Designing a minibinder for ribosome-binding factor A

A phenylalanine on a helix, close to several beta strands, is the landmark of this site on ribosome-binding factor A from Alphaproteobacteria. All structures and binding effects described here are computed predictions and may be mistaken.

Target sequence: MKNRSPRTPSNRQIRVGEMLRHTIANILERHTLINDDLRDISIIVTEVDASPDLKNAKVYVTRLGGGDMGSVISGLNKIKSFLRREIAKTIHLKFTPDLKFFEDKTFDEANHINELLSKPEVLRDLVKE

Starting minibinder, 75 residues: MSEEAKRIIREILRRAMRPGERDAALDEALDFLRAEAERDPFAQALYNNVQAFGKLSPRRFENMQEQVLRIIARQ

Backbone model:
């Protein structure tokens, strides 16, 4: 029977996620020429969410300056095996988790919200304040 | 960015990590970076990211700051 994950991450999930975030960020900073698609791109790891069974990890990233994240995600996917090998050297887990990379959309949403506030006159006619 | 400009923006961003100073320091950072961006693509890149810093959770903000401060120092 398929069970739903706990509503909140366990203490172990939180700890593993933080270890992965720190480790992945350090690997990317130390190995700047691993992949041509990532050359000259400063990648920032904002959060890592480990799955309940610790077999998967969602890695949220952004890049300095913003811009095309498609090539960044593609490049990160091409170096998954390298990253997992480096992680295994640093973190002693029963299984090194599989990595899935995502653009940090909270970051992009904040910028979008700020731009929408530039047209107050239309909104004032519809609402109070 | 000049070495002096890098020192100034790093100081402002470090102040944003202090309790109660985040919003004011981030506003100051944006003003500084906007002026620098007229002649410096790196300052423009920083400006683009810093615009979102005020909306980040405290955890993500700390993570961003840690990495951004190192990037600035190496520029």
């Amino acid at each position: 029977m398929k069970n739903r994950s706990p509503r909140t991450p366990s203490n172990r999930q939180i700890r593993v996620g933080e270890m992965l975030r720190h480790t992945i960020a350090n690997i990317l900073e130390r190995h700047t020429l691993i992949n041509d698609d990532l050359r000259d791109i400063s990648i920032i790891v904002t959060e890592v969410d480990a799955s309940p069974d610790l077999k998967n990890a969602k890695v949220y990233v952004t890049r300095l300056g913003g811009g095309d994240m498609g090539s960044v995600i593609s490049g990160l996917n091409k170096i998954k095996s390298f990253l997992r090998r480096e992680i295994a050297k640093t973190i002693h887990l029963k299984f090194t988790p599989d990595l899935k990379f995502f653009e940090d959309k909270t970051f992009d949403e904040a910028n979008h919200i700020n731009e929408l506030l530039s047209k107050p006159e239309v909104l004032r006619d519809l609402v109070k304040e | 960015m000049s070495e002096e400009a890098k020192r100034i923006i790093r100081e402002i961003l470090r102040r944003a990590m202090r309790p109660g100073e985040r919003d004011a320091a981030l506003d100051e950072a944006l003003d500084f970076l906007r002026a620098e961006a007229e002649r410096d693509p790196f300052a423009q890149a920083l400006y683009n990211n810093v615009q979102a810093f005020g909306k980040l959770s405290p955890r993500r903000f700390e993570n961003m700051q840690e990495q951004v401060l190192r990037i600035i120092a190496r520029q």

The binder meets the target with its helices 3 and 4. Every mutation is in the binder, and each mutant is built on the running best and compared with it.

1. What do Met64Ile and Ile71Lys, both in helix 4, do to the starting design? Result: Predicted binding is improved, and both are carried forward. Ile64 keeps the methionine's packing on target Ile44 and Thr46 but gives up Thr62 and Phe107. Lys71 still lies against target Ser42 and Ile44 and adds a salt bridge to Glu29. Lysine plausibly suits this spot because it pairs a greasy stem with a charged tip, though either mutation could supply the gain.

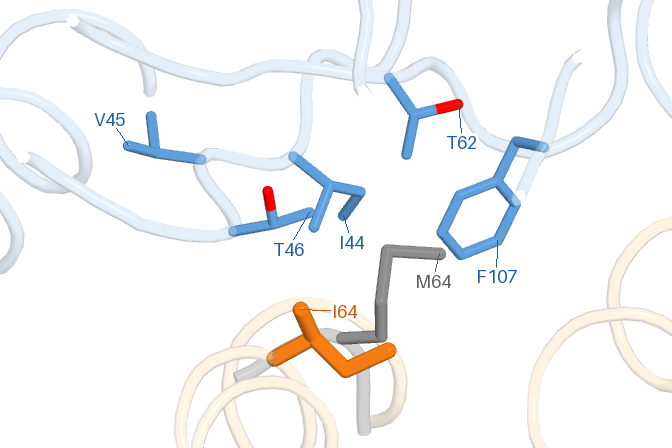
Met64Ile beside target Ile44, Thr46, Thr62 and Phe107, with the old side chain gray, the new one orange and target residues blue. Throughout, dashed lines are the polar contacts of just the one model drawn; the text goes by what most predictions agree on, which may be fewer bonds.

2. How does Asn48Lys in helix 3 fare with Ser57Asn in the following loop? Result: Predicted affinity falls sharply. Asn48 packed on target Ala110 and Asn114 and hydrogen-bonded to the latter, whereas lysine only grazes Asn114. Neither residue at binder position 57 makes a lasting contact here, so the lysine is the likelier cause.

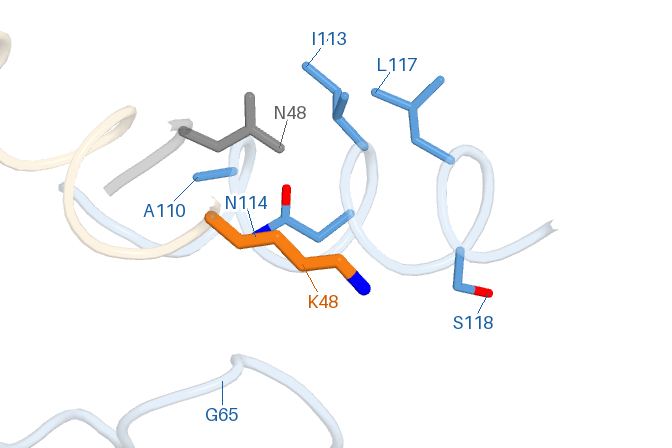
Asn48Lys near target Gly65, Ala110 and Asn114.

3. What if helix 3 receives Gln51Trp and Phe53Tyr? Result: The modelled interaction gets much weaker. Trp51 reaches target Ala110, Ile113, Asn114 and Leu117, where glutamine had no steady partner, and Tyr53 still meets target Phe107. Binder Ala45 and Asn48 lose contacts, however. The tyrosine's hydroxyl may fit poorly, but the contacts do not settle this.

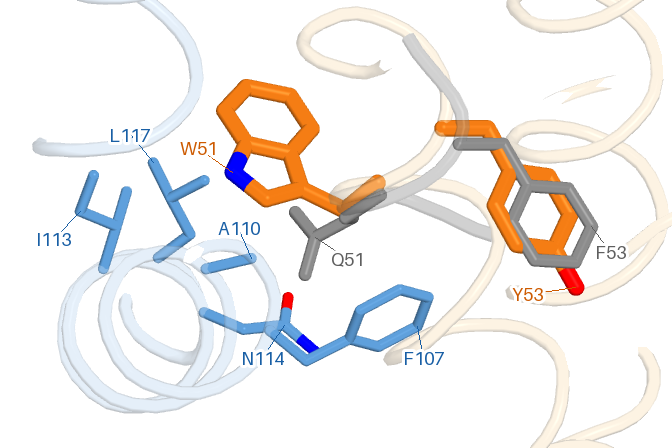
Gln51Trp and Phe53Tyr with target Phe107, Ala110, Ile113, Asn114 and Leu117.

4. Are Asn63Gln and Arg74Lys, two conservative changes in helix 4, interchangeable with the originals? Result: The pair is predicted to be damaging. Gln63 stays against target Arg21 and finds Glu18, but lacks asparagine's hydrogen bond to the backbone of target Thr46. Lys74 preserves the salt bridge to target Glu29. The extra methylene at position 63 probably puts the amide out of register.

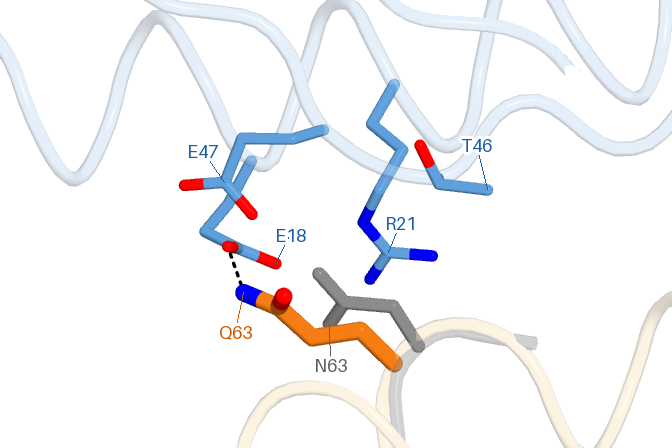
Asn63Gln among target Glu18, Arg21, Thr46 and Glu47.

5. What follows from shortening two side chains, with Leu56Val in helix 3 and Arg60Ala in helix 4? Result: Predicted binding is greatly reduced. Valine still packs on target Thr106 and Phe107. Alanine has no steady contact, whereas Arg60 formed salt bridges with target Glu47 and Asp104. Leaving that acidic patch without its partner is the likely cost.

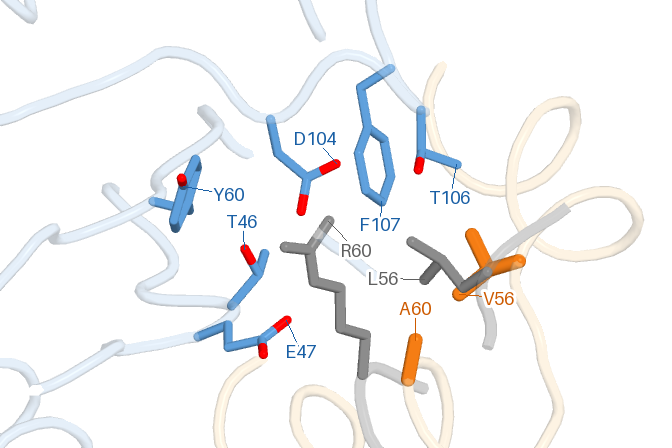
Leu56Val and Arg60Ala near target Glu47, Asp104, Thr106 and Phe107.

6. What happens when Ser57Asn is paired with Arg22Tyr in helix 2? Result: Predicted affinity rises sharply, and both mutations join the running best. This time Asn57 hydrogen-bonds to target Thr106, which serine did not, and binder Phe42 and Ala45 settle on target Leu64. Position 22 has no steady target contact before or after, so any effect there is presumably indirect. The credit cannot be divided, but the outcome adds to the suspicion of Lys48 in mutant 2.

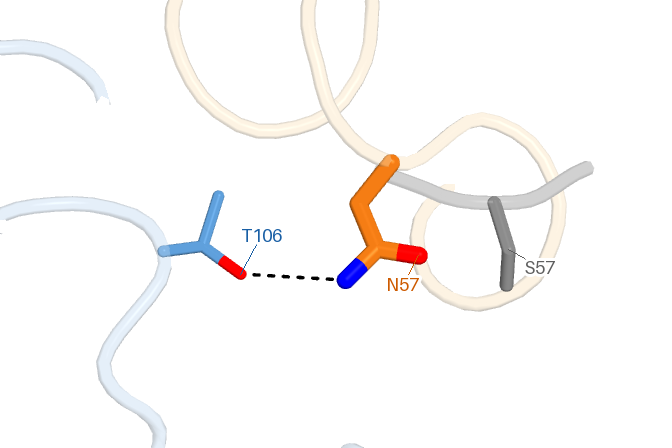
Ser57Asn beside target Thr106.

7. How does helix 3 respond to Asn49Ala and Phe53Ser? Result: This mutant is predicted to be very damaging. Asn49 packed on target Leu64 and Phe107 and hydrogen-bonded to the Gly65 backbone. Phe53 nestled among target Thr46, Thr62, Asp104, Thr106 and Phe107. Both small replacements make only glancing contact and the binder shifts, probably because the space between the target's strands and helix is left unfilled.

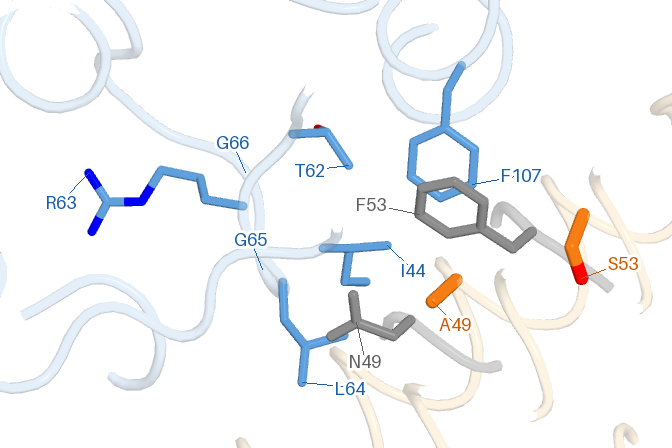
Phe53Ser and Asn49Ala near target Thr62, Leu64, Gly65 and Phe107.

8. What is the effect of two aromatic rings in helix 4, Ile64Tyr and Val68Tyr? Result: The modelled interaction becomes far weaker. Tyr64 retains packing on target Ile44 and Thr46, and Tyr68 packs on target Ile44 and Leu64, where valine only brushed Ile44. Binder Arg60 stops packing on target Glu47. These contacts hardly explain so large a drop, though crowding is possible.

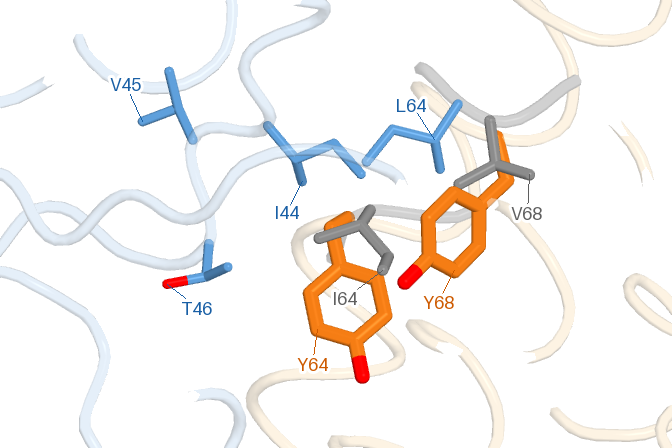
Ile64Tyr and Val68Tyr with target Ile44, Val45, Thr46 and Leu64.

9. What comes of removing two charges from helix 4 through Arg59Gln and Arg74Met? Result: Predicted binding is essentially unchanged, and the running best stays as it is. Arg59 only skimmed target Glu47, and glutamine has no steady contact. Met74 replaces the salt bridge to target Glu29 with packing on the same residue. Neither charge appears essential.

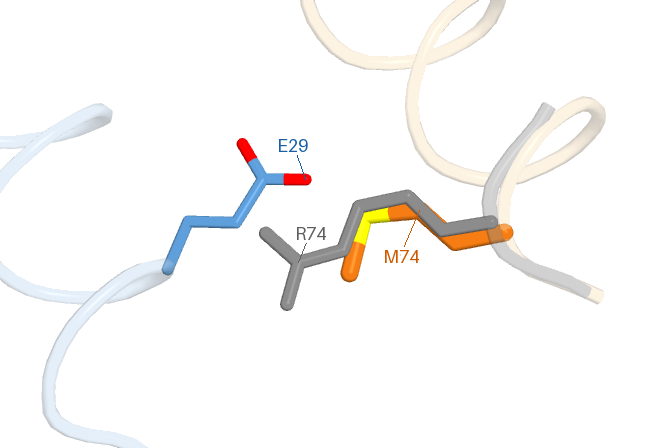
Arg74Met beside target Glu29.

10. How do Arg60Leu and Asn63Asp, about a turn apart in helix 4, perform together? Result: Predicted affinity falls steeply. The binder can no longer be placed with confidence, so new contacts cannot be read. Leucine cannot replace arginine's salt bridge to target Asp104. Aspartate lacks the amide with which asparagine can donate a hydrogen bond to the target's Thr46 backbone, and it adds negative charge near an acidic patch. Either could be responsible.

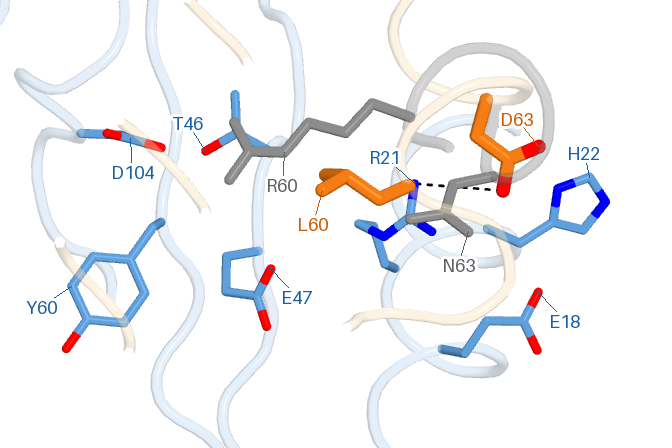
Asn63Asp and Arg60Leu near target Arg21, Thr46, Glu47 and Asp104.

11. What about Ala52Ser in helix 3 with Arg74Leu in helix 4? Result: Predicted binding is strongly reduced. Serine packs on target Phe107 as alanine did, while Leu74 loses the salt bridge and scarcely reaches target Glu29. Mutant 9 managed without that bridge, so a polar hydroxyl against the ring may be the problem, although leucine also lacks methionine's packing.

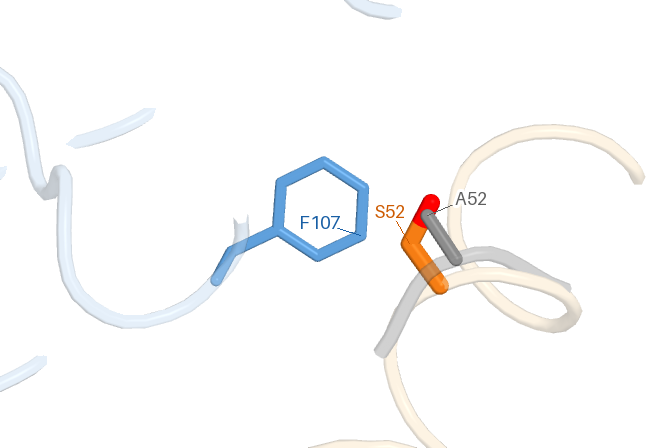
Ala52Ser against target Phe107.

12. Where does Ala52Val lead when combined with Gln67Pro in helix 4? Result: The modelled interaction gets weaker. Valine extends alanine's contact with target Phe107 to Thr106 and Ala110. Proline gives up glutamine's packing on target Ala25, Ile44 and Val45 and its hydrogen bond to the Val45 backbone. Proline also tends to distort helices, making it the stronger suspect.

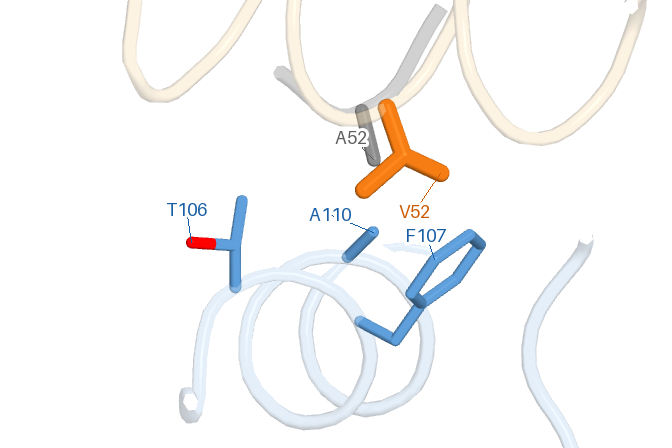
Ala52Val with target Thr106, Phe107 and Ala110.

13. What results from Phe53Lys in helix 3 and Arg60Tyr in helix 4? Result: The combination is predicted to be severely damaging. No reliable binding arrangement emerges. Lysine puts a charge where the binder's ring packed between target Thr62 and Phe107, and tyrosine removes the charge that paired with target Asp104. Both plausibly mismatch their surroundings.

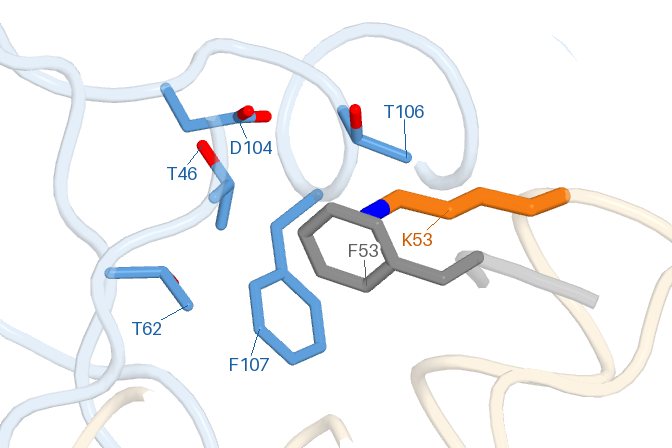
Phe53Lys near target Thr46, Thr62, Asp104, Thr106 and Phe107.

14. How does helix 4 take Gln67Asn and Arg74Gln? Result: Predicted affinity falls a long way. Asn67 keeps the hydrogen bond to the target's Val45 backbone and still touches Ile44, but no longer packs on Ala25 or Val45. Gln74 makes little contact with target Glu29, and binder Lys71 loses its contacts with target Ile43 and Ile44. Glutamine's length at position 67 may matter as much as its amide, though position 74 could contribute.

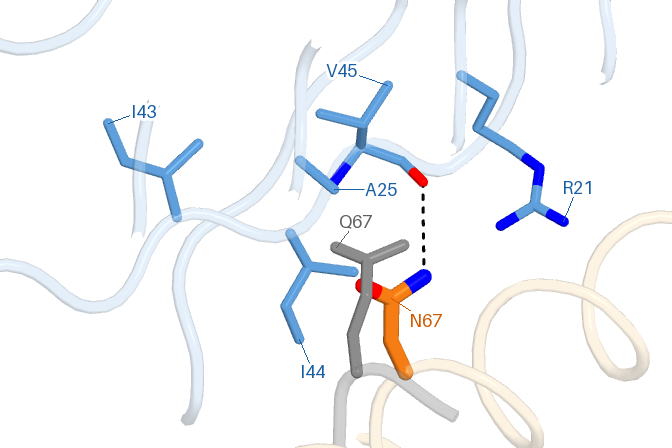
Gln67Asn among target Ala25, Ile43, Ile44 and Val45.

15. What do Asn63Leu and Arg70Gln, also in helix 4, bring? Result: The modelled interaction is much weaker. Leu63 keeps a main-chain hydrogen bond to target Arg21 but loses the packing there and the bond to the Thr46 backbone. Gln70 drops arginine's hydrogen bond to target Asn26. Like mutants 4 and 10, this suggests that position 63 needs a short amide, although it never changes alone.

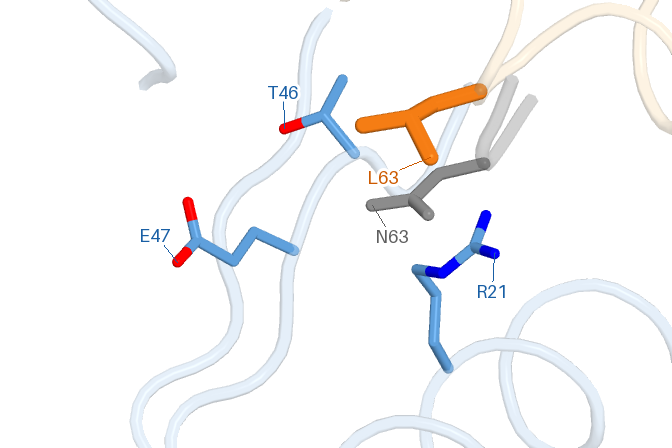
Asn63Leu near target Arg21, Thr46 and Glu47.

16. What is the outcome of Asn49His in helix 3 plus Arg60Trp in helix 4? Result: Predicted binding is drastically reduced. The binder's position on the target becomes uncertain. Tryptophan cannot form a salt bridge with target Asp104, and histidine may be too bulky for asparagine's place between target Leu64 and Phe107.

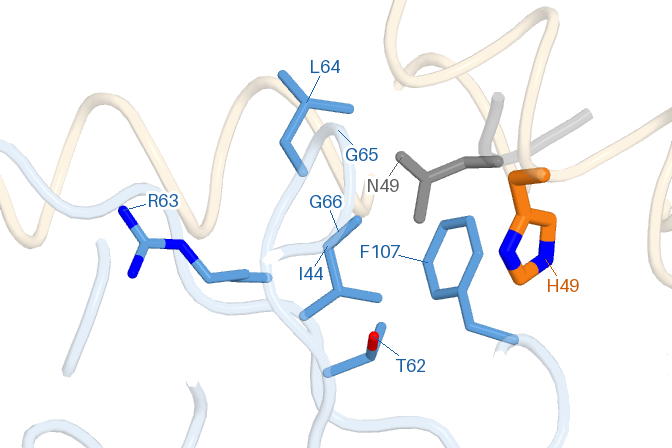
Asn49His near target Leu64, Gly65 and Phe107.

17. How does Asn49Gln work alongside Asn57Tyr in the loop? Result: They are predicted to be highly damaging together. Gln49 still packs on target Leu64 and Phe107, but its hydrogen bond moves from the target's Gly65 backbone to that of Arg63, and binder Asn48 lets go of Gly65. Tyr57 trades the hydrogen bond to target Thr106 for one to Glu109, and packs on Thr106 and Ala110. The larger side chains may disturb a close fit.

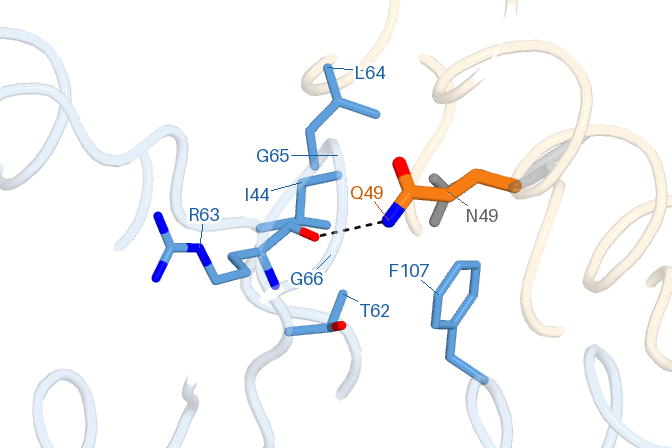
Asn49Gln with target Arg63, Leu64, Gly65 and Phe107.

18. What happens with Ala52Leu in helix 3 and Arg59Pro in helix 4? Result: Predicted affinity drops heavily. Leucine packs on target Asn111 in place of Phe107, suggesting that it does not fit alanine's space. Pro59 has no steady contact, but neither did glutamine in mutant 9, so any harm from it probably comes through the binder's backbone.

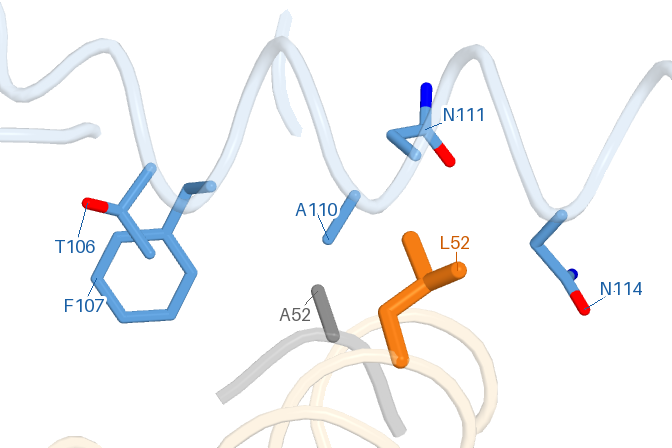
Ala52Leu near target Phe107, Ala110 and Asn111.

19. What do Asn49Thr and Gln51Trp achieve in helix 3? Result: The pair is predicted to be advantageous, and both are kept. Compact, polar threonine preserves asparagine's packing on target Leu64 and Phe107 and the hydrogen bond to the Gly65 backbone. Trp51 adds packing on target Ala110 and Asn114, where glutamine had none. Their shares are unknown, but Tyr53 now looks the likelier cause of the loss in mutant 3.

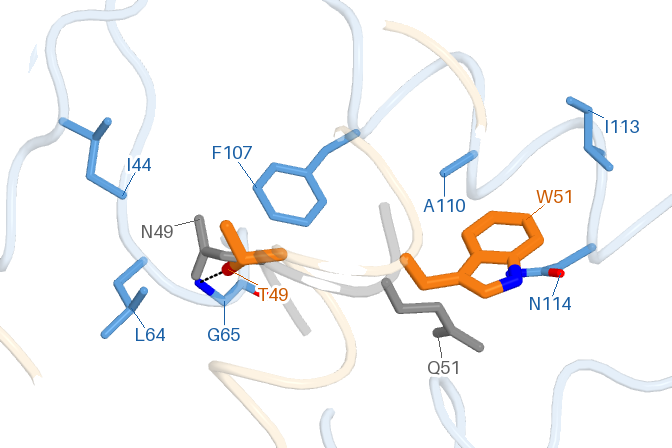
Asn49Thr and Gln51Trp with target Leu64, Gly65, Phe107, Ala110 and Asn114.

Mutant 19 is the best design overall, with a confidently modelled interface and predicted binding far stronger than at the start. It carries Arg22Tyr, Asn49Thr, Gln51Trp, Ser57Asn, Met64Ile and Ile71Lys.

Final sequence: MSEEAKRIIREILRRAMRPGEYDAALDEALDFLRAEAERDPFAQALYNTVWAFGKLNPRRFENIQEQVLRKIARQ

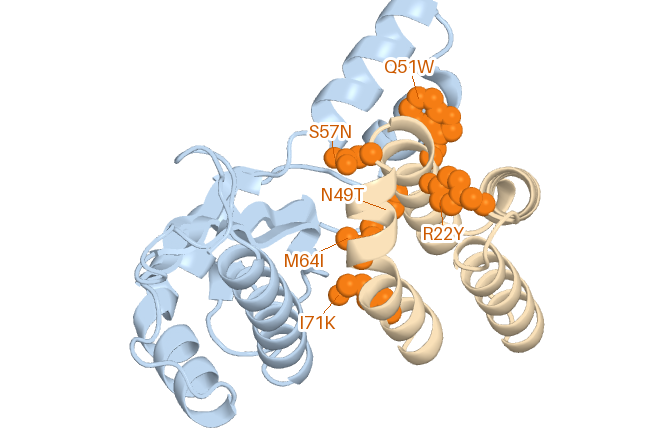
The final complex, with the target pale blue, the binder pale orange and the side chains that differ from the start as orange spheres.

What does this target want? Because the mutations came in pairs, preferences at single positions are inferences. Around target Phe107, the predictions favor phenylalanine at binder position 53, a small nonpolar alanine at 52, and a compact threonine or asparagine at 49 that reaches the target's Gly65 backbone. The best design also lays Trp51 and Leu56 along the target helix and links Asn57 to target Thr106.

Along the target's strands, the predictions favor Arg60 facing target Glu47 and Asp104, and the amides of Asn63 and Gln67 bonding to the backbone of target Thr46 and Val45. Binder Ile64 covers target Ile44 and Thr46, while Lys71 reaches target Glu29. The charges at binder positions 59 and 74 seem dispensable, though only their replacement by glutamine and methionine, respectively, is predicted to be tolerated.

The predictions argue against replacing binder Phe53 or Arg60, altering the amides at 63 and 67, putting lysine at 48, adding bulk at 49, 52 or 57, placing tyrosines at 64 and 68 together, and introducing proline into helix 4.